# Tuning an antibody against an Acidithiobacillus signalling protein

The target, from an Acidithiobacillus diguanylate cyclase/phosphodiesterase: MIVIHNQRVKSFIGALHSSAPFPALVTEPDAENSCHLGLWLLGEGKLQYGGNAALYRQLQERHARLHALAREAKALYDAGDKKGALQKGMDLERENEKLMALLKQ

The starting antibody Fv: VH: DVQLVESGGGLVQPGGSRKLSCAASGFTFGDHYMHWVRQAPEMGLEWVAYITAGGLVTYYGDTVKGRFTISRDNPKNTLFLQMTSLRSEDTAMYYCARVLTDPDGVLGGMDYWGQGTSVTVSS VL: NIMLTQSPSSLAVSAGERVTMSCKSTQSHLDDPFAEQERAWYQQKPGQSPKLLIYWLTDRHSGVPDRFTGSGSGTDFTLTINSVQPEDLAVYYCHQESGIHTFGGGTKLEIK

This is the structural model for those sequences.
């Protein structure tokens, strides 16, 4: 699950730097509920973290924020603002680090 | 003030390994993409590698791909270049450089360079 | 991959003259819509580290005199120094930032 998630984040950031295709499931509306990590959080992840409501809420909020940042970066890229898209890509990396740190608790 | 200080160079035999460091100060290191660029004696500049601000994505020049690894430790404000399978063609001054960035975006260009560390690959 | 051919390799001019140097990529930028903008120029004075002059094709870095201008389109881009000063003695490098980064071979500028 974490390996697949990080591969998707790497592919998204790579696409901001080049003309490679953007990962489709990252920027769609409500994508946080249908991606690999989102599905895991609704299933086995809920069993593992759901007993700590504050931590589980933080996981869901940061994961949703991650997808929101990806949508913002893609929108800037598509509007011809690569400089701004790359800035959102840095925000995306920082958010991903925070999410990974929470998952290791 | 912005400072980038490379270290870890020196003499190494062909086939050997070396890890270069670049210590950053005077700016928020984790907000900047970083490069390694090298310059062989009496030659032009050759791009070696770059790494994103969070360290998640790396890119390499064709001449070093598979042999060199760029990495960073943001809590310690340090950039690294791990070099393996060194060849005489890797003899150069190695610079670290940061990417120009401001609150509005990643602007591109390497706006600050260190003074370099010399690597000599000789038998 | 993309190679940059930089010309001339060297030139000597008198102070006050206009200098133009050019850089040509060996490959089309069809796959990267920003490639024509992601171009930079660097100045390296003897014994010094390189210094950024121009980024994003035409933008001067802070503190760079306005006699330095960048331009270009397609596979070609140029650096112009409108009135060369004695302190402009250096080697100038063009740089392409489209995913994989590439430097030109350099243009050595000498002042007579």
């Amino acid at each position: 699950m974490i390996v697949i998630h990080n591969q998707r984040v790497k592919s998204f950031i790579g696409a901001l730097h080049s003309s490679a295709p953007f990962p489709a499931l990252v920027t769609e509306p409500d994508a946080e509920n249908s991606c690999h990590l989102g599905l895991w959080l609704l299933g086995e992840g809920k069993l593992q973290y759901g007993g700590n409501a504050a931590l589980y809420r933080q996981l869901q909020e940061r994961h949703a924020r991650l997808h929101a940042l990806a949508r913002e970066a893609k929108a800037l890229y598509d509007a011809g603002d690569k400089k701004g898209a790359l800035q959102k890509g840095m925000d995306l990396e920082r958010e991903n680090e925070k999410l990974m740190a929470l998952l290791k608790q | 003030d912005v400072q980038l200080v490379e270290s870890g160079g020196g003499l190494v035999q062909p086939g050997g390994s070396r890890k270069l460091s670049c210590a950053a100060s005077g700016f928020t290191f984790g907000d900047h993409y970083m490069h390694w660029v090298r310059q062989a004696p009496e030659m032009g500049l050759e791009w070696v590698a770059y790494i994103t601000a969070g360290g998640l994505v790396t890119y390499y020049g064709d001449t070093v791909k598979g042999r060199f690894t760029i990495s960073r430790d943001n809590p310690k404000n340090t950039l690294f270049l791990q070099m393996t399978s060194l060849r005489s063609e890797d003899t150069a001054m190695y610079y670290c450089a940061r990417v120009l960035t401001d609150p509005d975006g990643v602007l591109g260009g390497m706006d600050y360079w260190g003074q370099g560390t010399s690597v000599t690959v000789s038998s | 991959n993309i190679m940059l051919t930089q010309s001339p390799s060297s030139l000597a001019v008198s102070a006050g003259e206009r200098v133009t140097m050019s850089c040509k990529s060996t490959q089309s930028h069809l796959d990267d819509p920003f490639a024509e903008q992601e171009r930079a120029w660097y100045q390296q004075k003897p014994g010094q580290s390189p210094k950024l002059l121009i980024y994003w094709l035409t933008d001067r870095h802070s503190g760079v005199p306005d006699r330095f201008t960048g331009s270009g389109s397609g596979t070609d881009f140029t650096l112009t120094i409108n009135s060369v000063q004695p302190e402009d003695l250096a080697v100038y490098y063009c740089h392409q930032e489209s995913g994989i980064h590439t430097f030109g071979g350099g243009t050595k500028l000498e002042i007579k």

Antibody residues are labelled HC (heavy chain) or LC (light chain), and unlabelled residues belong to the target. Numbering is sequential along each chain.

The site was mostly helical. At the start, CDR-H1 and CDR-H2 covered a patch including Ile13, His17, Met90 and Glu93, while CDR-H3 and the light chain gathered around Lys82 and Lys83. All structures and binding effects here are computed estimates that would need confirming by experiment.

Each step was compared with the template, meaning the best design up to that point.

## 1. HC Gly30Lys + LC Phe34Leu

Relative to the template, HC Gly30Lys + LC Phe34Leu made a much poorer predicted binder. HC Gly30 had only grazed Arg94, whereas LC Phe34 had rested against Tyr77, Gly80 and Lys82. Leucine may have filled that space less well than a flat ring, but the variant could not be placed reliably, and either mutation could have been responsible.

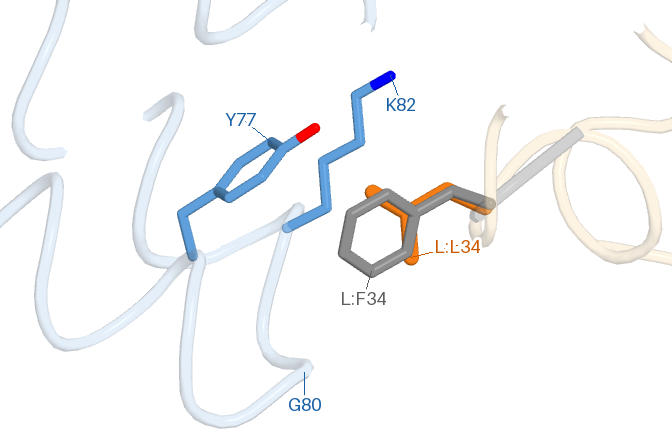
LC Phe34Leu, overlaid on the template's pose, with the old side chain gray, the new one orange, and target Tyr77, Gly80 and Lys82 blue. Only one of the repeated predictions is pictured each time, with dashes for its possible hydrogen bonds; the description keeps to bonds found in a majority of the models.

## 2. HC Tyr33Asp + LC Phe34Ser

In silico, HC Tyr33Asp + LC Phe34Ser lowered affinity sharply. HC Tyr33 had hydrogen-bonded to His17 and packed against both it and Met90. No dependable complex emerged, but trading two aromatic rings for short polar groups plausibly stripped packing from both patches.

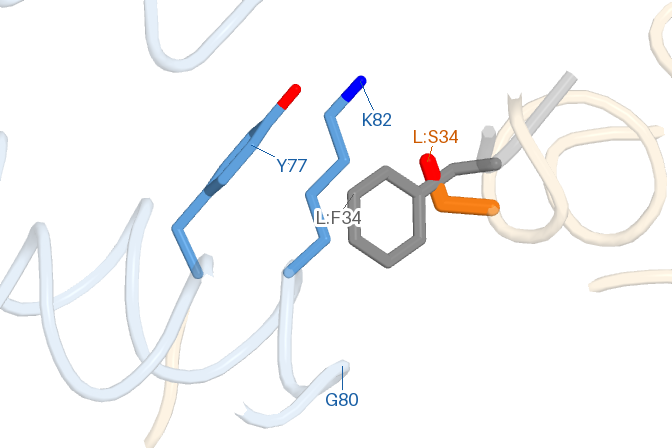
LC Phe34Ser, overlaid on the template's pose, beside Tyr77, Gly80 and Lys82.

## 3. HC Tyr33Arg + LC Asp32Gly

In this model, HC Tyr33Arg + LC Asp32Gly appeared to leave the antibody far worse at binding. Its position on the target became uncertain. Arginine, like aspartate, may have been a poor neighbour for nonpolar Met90. LC Asp32 had only brushed His17, Ser19 and Lys82, though glycine could have loosened its loop.

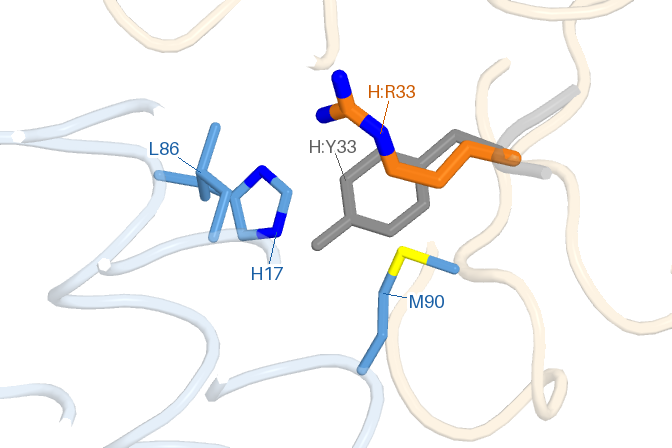
HC Tyr33Arg near His17, Leu86 and Met90.

## 4. HC Gly30Lys + HC Leu107Ile

HC Gly30Lys + HC Leu107Ile yielded a binder predicted to grip less firmly than the template. The lysine found no stable partner, and isoleucine gave up the packing of HC Leu107 against Lys83. Next door, HC Val106 lost its backbone hydrogen bond with Lys83, although LC Gly99 gained one with His17. Isoleucine branches closer to the backbone than leucine and may have shifted CDR-H3. The starting design remained the template.

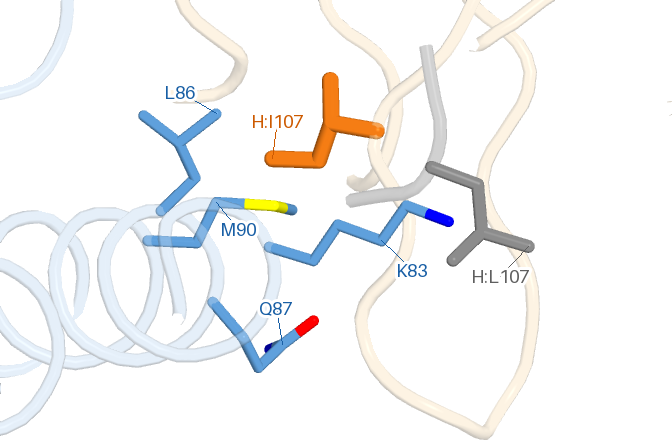
HC Leu107Ile near Lys83, Leu86, Gln87 and Met90.

## 5. HC Gly105Ser + LC Phe34Tyr

Against the template, HC Gly105Ser + LC Phe34Tyr made a better predicted binder. LC Tyr34 kept the ring's packing and added hydrogen bonds to the backbone of Tyr77, Gly80 and Asp81. Tyrosine is phenylalanine with a hydroxyl, a natural fit where backbone polar groups lie near the ring's tip. HC Ser105 also settled against Lys83, which glycine had scarcely reached. Either change could explain the gain, and both were carried forward.

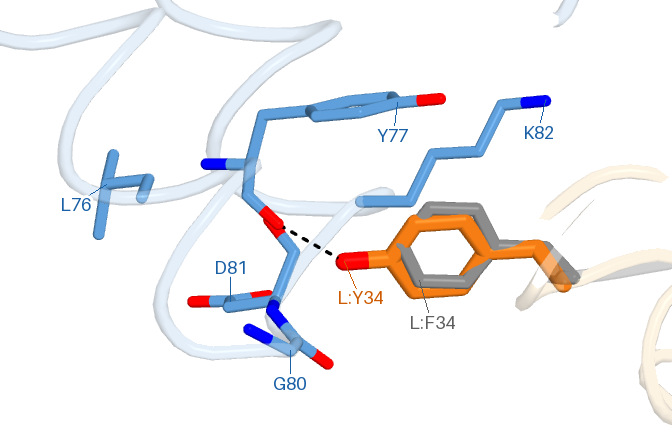
LC Phe34Tyr among Tyr77, Gly80, Asp81 and Lys82.

## 6. HC Tyr59Leu + HC Ser105Leu

In silico, HC Tyr59Leu + HC Ser105Leu caused a large drop in affinity. HC Tyr59 had lightly touched Gly14 and Ser18, while HC Ser105 had leaned on Lys83. Leucine may have been too bulky beside Lys83, or the lost ring may have mattered. Without a trustworthy structure, the cause stayed open.

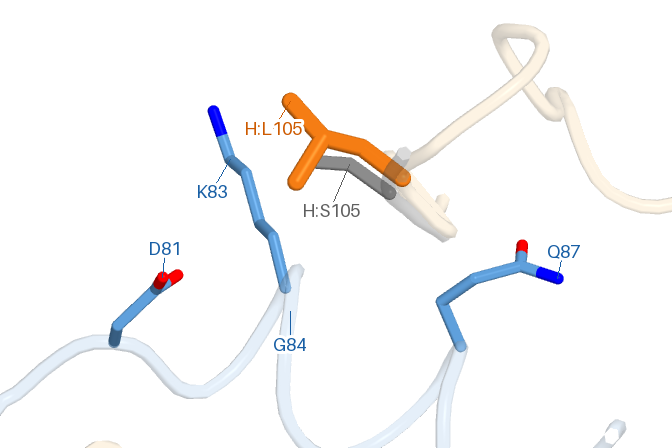
HC Ser105Leu near Asp81, Lys83, Gly84 and Gln87.

## 7. HC Tyr33Leu + LC Asp32Leu

In this model, HC Tyr33Leu + LC Asp32Leu appeared to leave the antibody better at binding. HC Tyr33 had packed against His17 and Met90, and leucine retained the Met90 contact. LC Leu32 skimmed Ser18 and Ser19, where the template's aspartate had no lasting contact.

These contacts did not clearly explain the gain. Alongside steps 2 and 3, the result suggested that HC position 33 suited a hydrophobic side chain, aromatic or not, although it was never mutated alone. Both leucines joined the template.

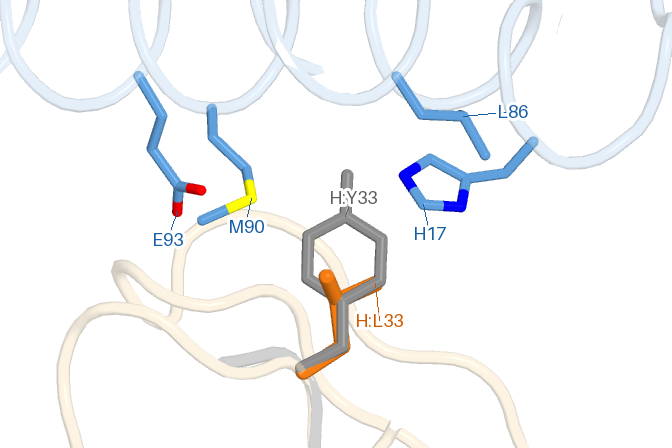
HC Tyr33Leu near His17, Leu86, Met90 and Glu93.

## 8. HC Ser105Ala

HC Ser105Ala yielded a binder expected to grip about as firmly as the template. Alanine still sat against Lys83, while elsewhere HC Tyr59 lost its packing with His17. The serine hydroxyl therefore seemed dispensable, with a small side chain being enough. The template kept serine.

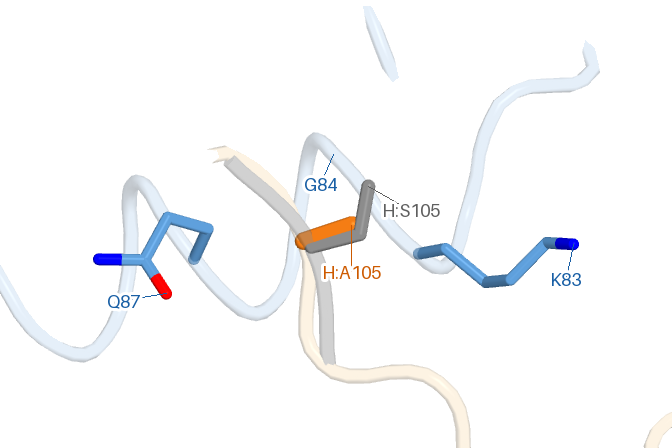
HC Ser105Ala beside Lys83, Gly84 and Gln87.

## 9. HC Gly55Ser + HC Asp104Phe

Relative to the template, HC Gly55Ser + HC Asp104Phe made a poorer predicted binder. Serine preserved glycine's backbone hydrogen bond to Glu93, but nearby HC Ala53 lost its packing against Met90, hinting at a shift in CDR-H2. Phenylalanine, like the aspartate before it, only grazed Lys83, Gly84 and Gln87, so its large nonpolar ring apparently earned little.

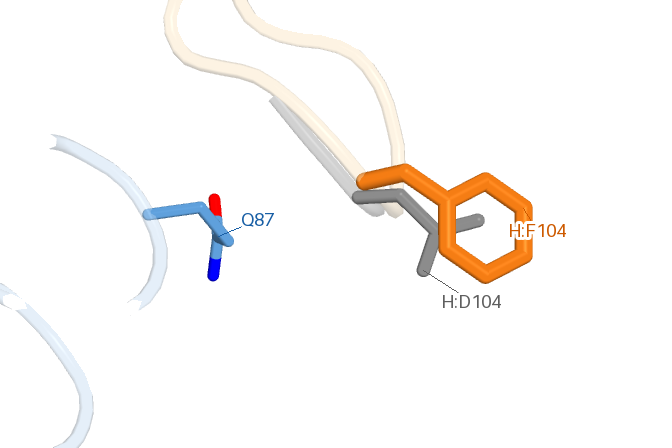
HC Asp104Phe beside Gln87.

## 10. LC Ser98Pro

In silico, LC Ser98Pro raised affinity for the target. Serine had made no consistent contact, whereas proline nestled against Ser18 and Ser19. LC Pro33 also gained a backbone hydrogen bond to Ser19, though HC Tyr59 lost its packing with His17. Proline offers a compact nonpolar surface and restricts the backbone, so it may have both filled a gap and steadied CDR-L3. As the only mutation, it earned the credit, and it entered the template.

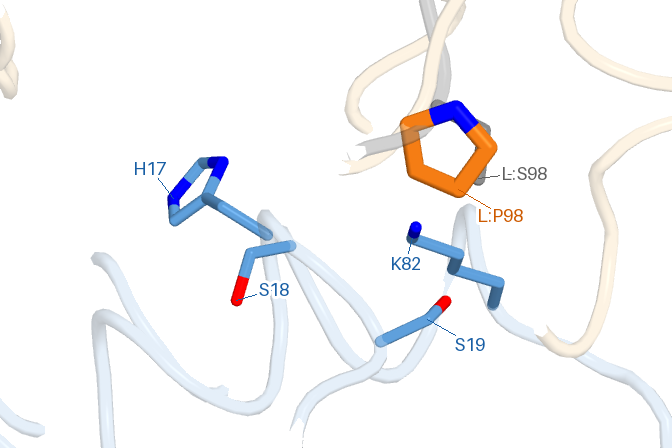
LC Ser98Pro near His17, Ser18, Ser19 and Lys82.

## 11. HC Val57Ala + LC Pro98Tyr

As modelled, HC Val57Ala + LC Pro98Tyr left the antibody much worse at binding. HC Val57 had lain against Lys10 and Ile13, and LC Pro98 against Ser18 and Ser19. The new arrangement was unresolved, but alanine may have been too short for the first spot and tyrosine too large for the second.

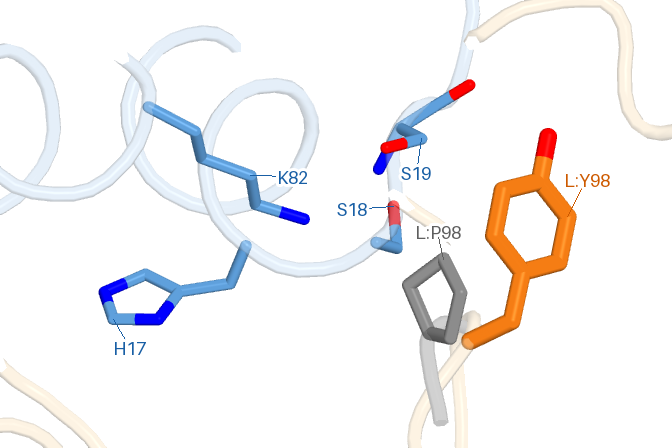
LC Pro98Tyr, overlaid on the template's pose, near His17, Ser18, Ser19 and Lys82.

## 12. LC Leu32Asp + LC Pro98Tyr

LC Leu32Asp + LC Pro98Tyr yielded a binder with a far weaker predicted grip. The restored aspartate just reached Ser19, and tyrosine held none of proline's contacts. LC Pro33 lost both its hydrogen bond and its packing with Ser19, and LC Trp56 stopped packing against Lys82. Tyrosine was the common suspect in this step and the previous one, though neither isolated it.

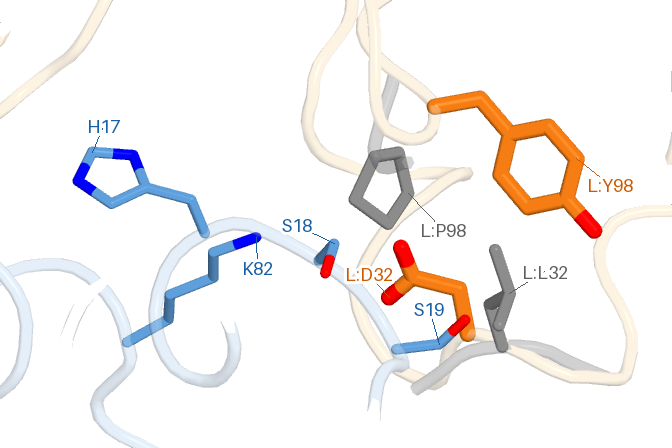
LC Leu32Asp + LC Pro98Tyr near His17, Ser18, Ser19 and Lys82.

## 13. HC Gly55Leu

Compared with the template, HC Gly55Leu made a much poorer predicted binder. HC Gly55 had belonged to a run of backbone hydrogen bonds to Glu93, along with HC Gly54 and HC Leu56. The variant had no convincing placement. Glycine takes little room and permits unusual backbone angles, so leucine probably crowded or distorted this turn.

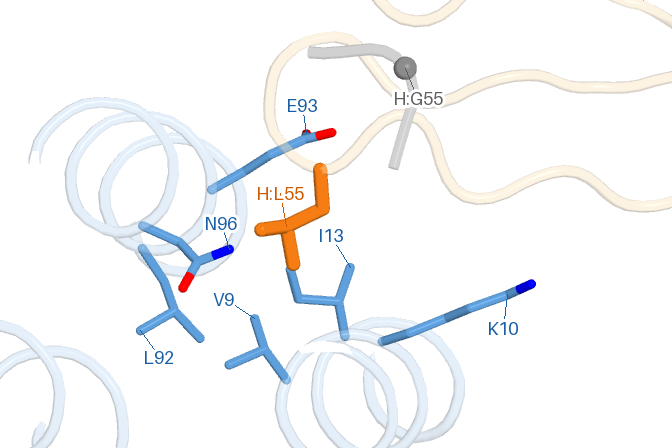
HC Gly55Leu, overlaid on the template's pose, near Val9, Lys10, Ile13, Leu92, Glu93 and Asn96.

## 14. HC Tyr50Thr

In silico, HC Tyr50Thr cut affinity steeply. The tyrosine had packed against His17, whose ring is a good partner for aromatic side chains. Threonine was probably too short to reach it, although the resulting complex was too uncertain to show this.

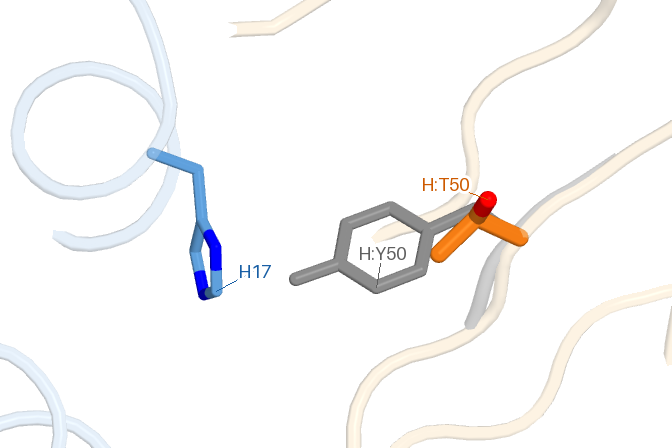
HC Tyr50Thr beside His17.

## 15. HC Tyr59Asp + LC Asp59Ala

In this model, HC Tyr59Asp + LC Asp59Ala appeared to leave the antibody far worse at binding. HC Tyr59 had hydrogen-bonded to the backbone of Gly14, and LC Asp59 had formed a salt bridge with Lys83. Alanine cannot pair with a charge, and the new heavy-chain aspartate may have fallen short of Gly14. No reliable geometry emerged, and the two effects could not be separated.

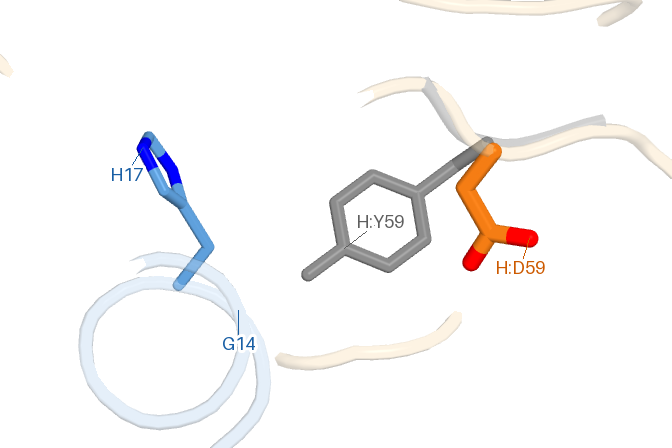
HC Tyr59Asp near Gly14 and His17.

## What this target wants

The best design came from step 10 and was predicted to bind far better than the start. It carried HC Tyr33Leu + HC Gly105Ser + LC Asp32Leu + LC Phe34Tyr + LC Ser98Pro.

Its sequence: VH: DVQLVESGGGLVQPGGSRKLSCAASGFTFGDHLMHWVRQAPEMGLEWVAYITAGGLVTYYGDTVKGRFTISRDNPKNTLFLQMTSLRSEDTAMYYCARVLTDPDSVLGGMDYWGQGTSVTVSS VL: NIMLTQSPSSLAVSAGERVTMSCKSTQSHLDLPYAEQERAWYQQKPGQSPKLLIYWLTDRHSGVPDRFTGSGSGTDFTLTINSVQPEDLAVYYCHQEPGIHTFGGGTKLEIK

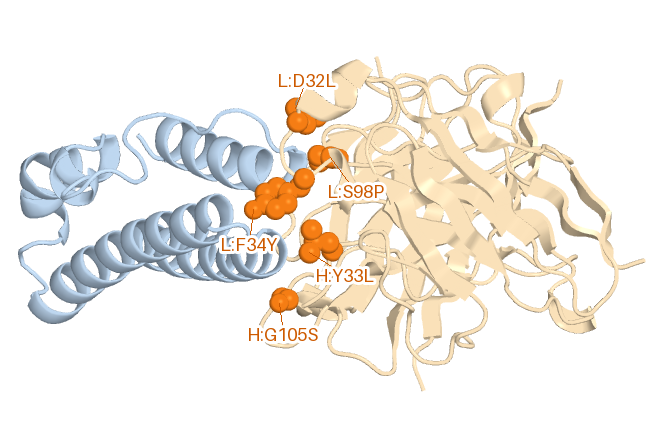
The final complex, with the target pale blue, the antibody pale orange and the mutated side chains as orange spheres.

Around His17 and Met90, the predictions favored a ring at HC position 50 and hydrophobic leucine at HC position 33. HC Thr52 and a glycine-rich turn held Glu93, flanked by HC Leu56 and HC Val57 against the helix bearing Lys10. HC Tyr59 bonded to Gly14, and HC Asp31 paired with Arg94.

Around Lys82 and Lys83, they favored tyrosine at LC position 34, combining packing with hydrogen bonds, and a small serine or alanine at HC position 105. Acidic LC Glu38 and LC Asp59 met the lysines' charges, supported by LC Trp56 and the backbone of HC Val106. Beside Ser18 and Ser19, they favored proline at LC position 98.

The clearest changes to avoid were bulk at HC position 55 and shortening HC Tyr50. With less certainty, because the mutations came in pairs, the predictions also disfavored charge at HC position 33, losing the ring at LC position 34, and large side chains at HC position 105 or LC position 98.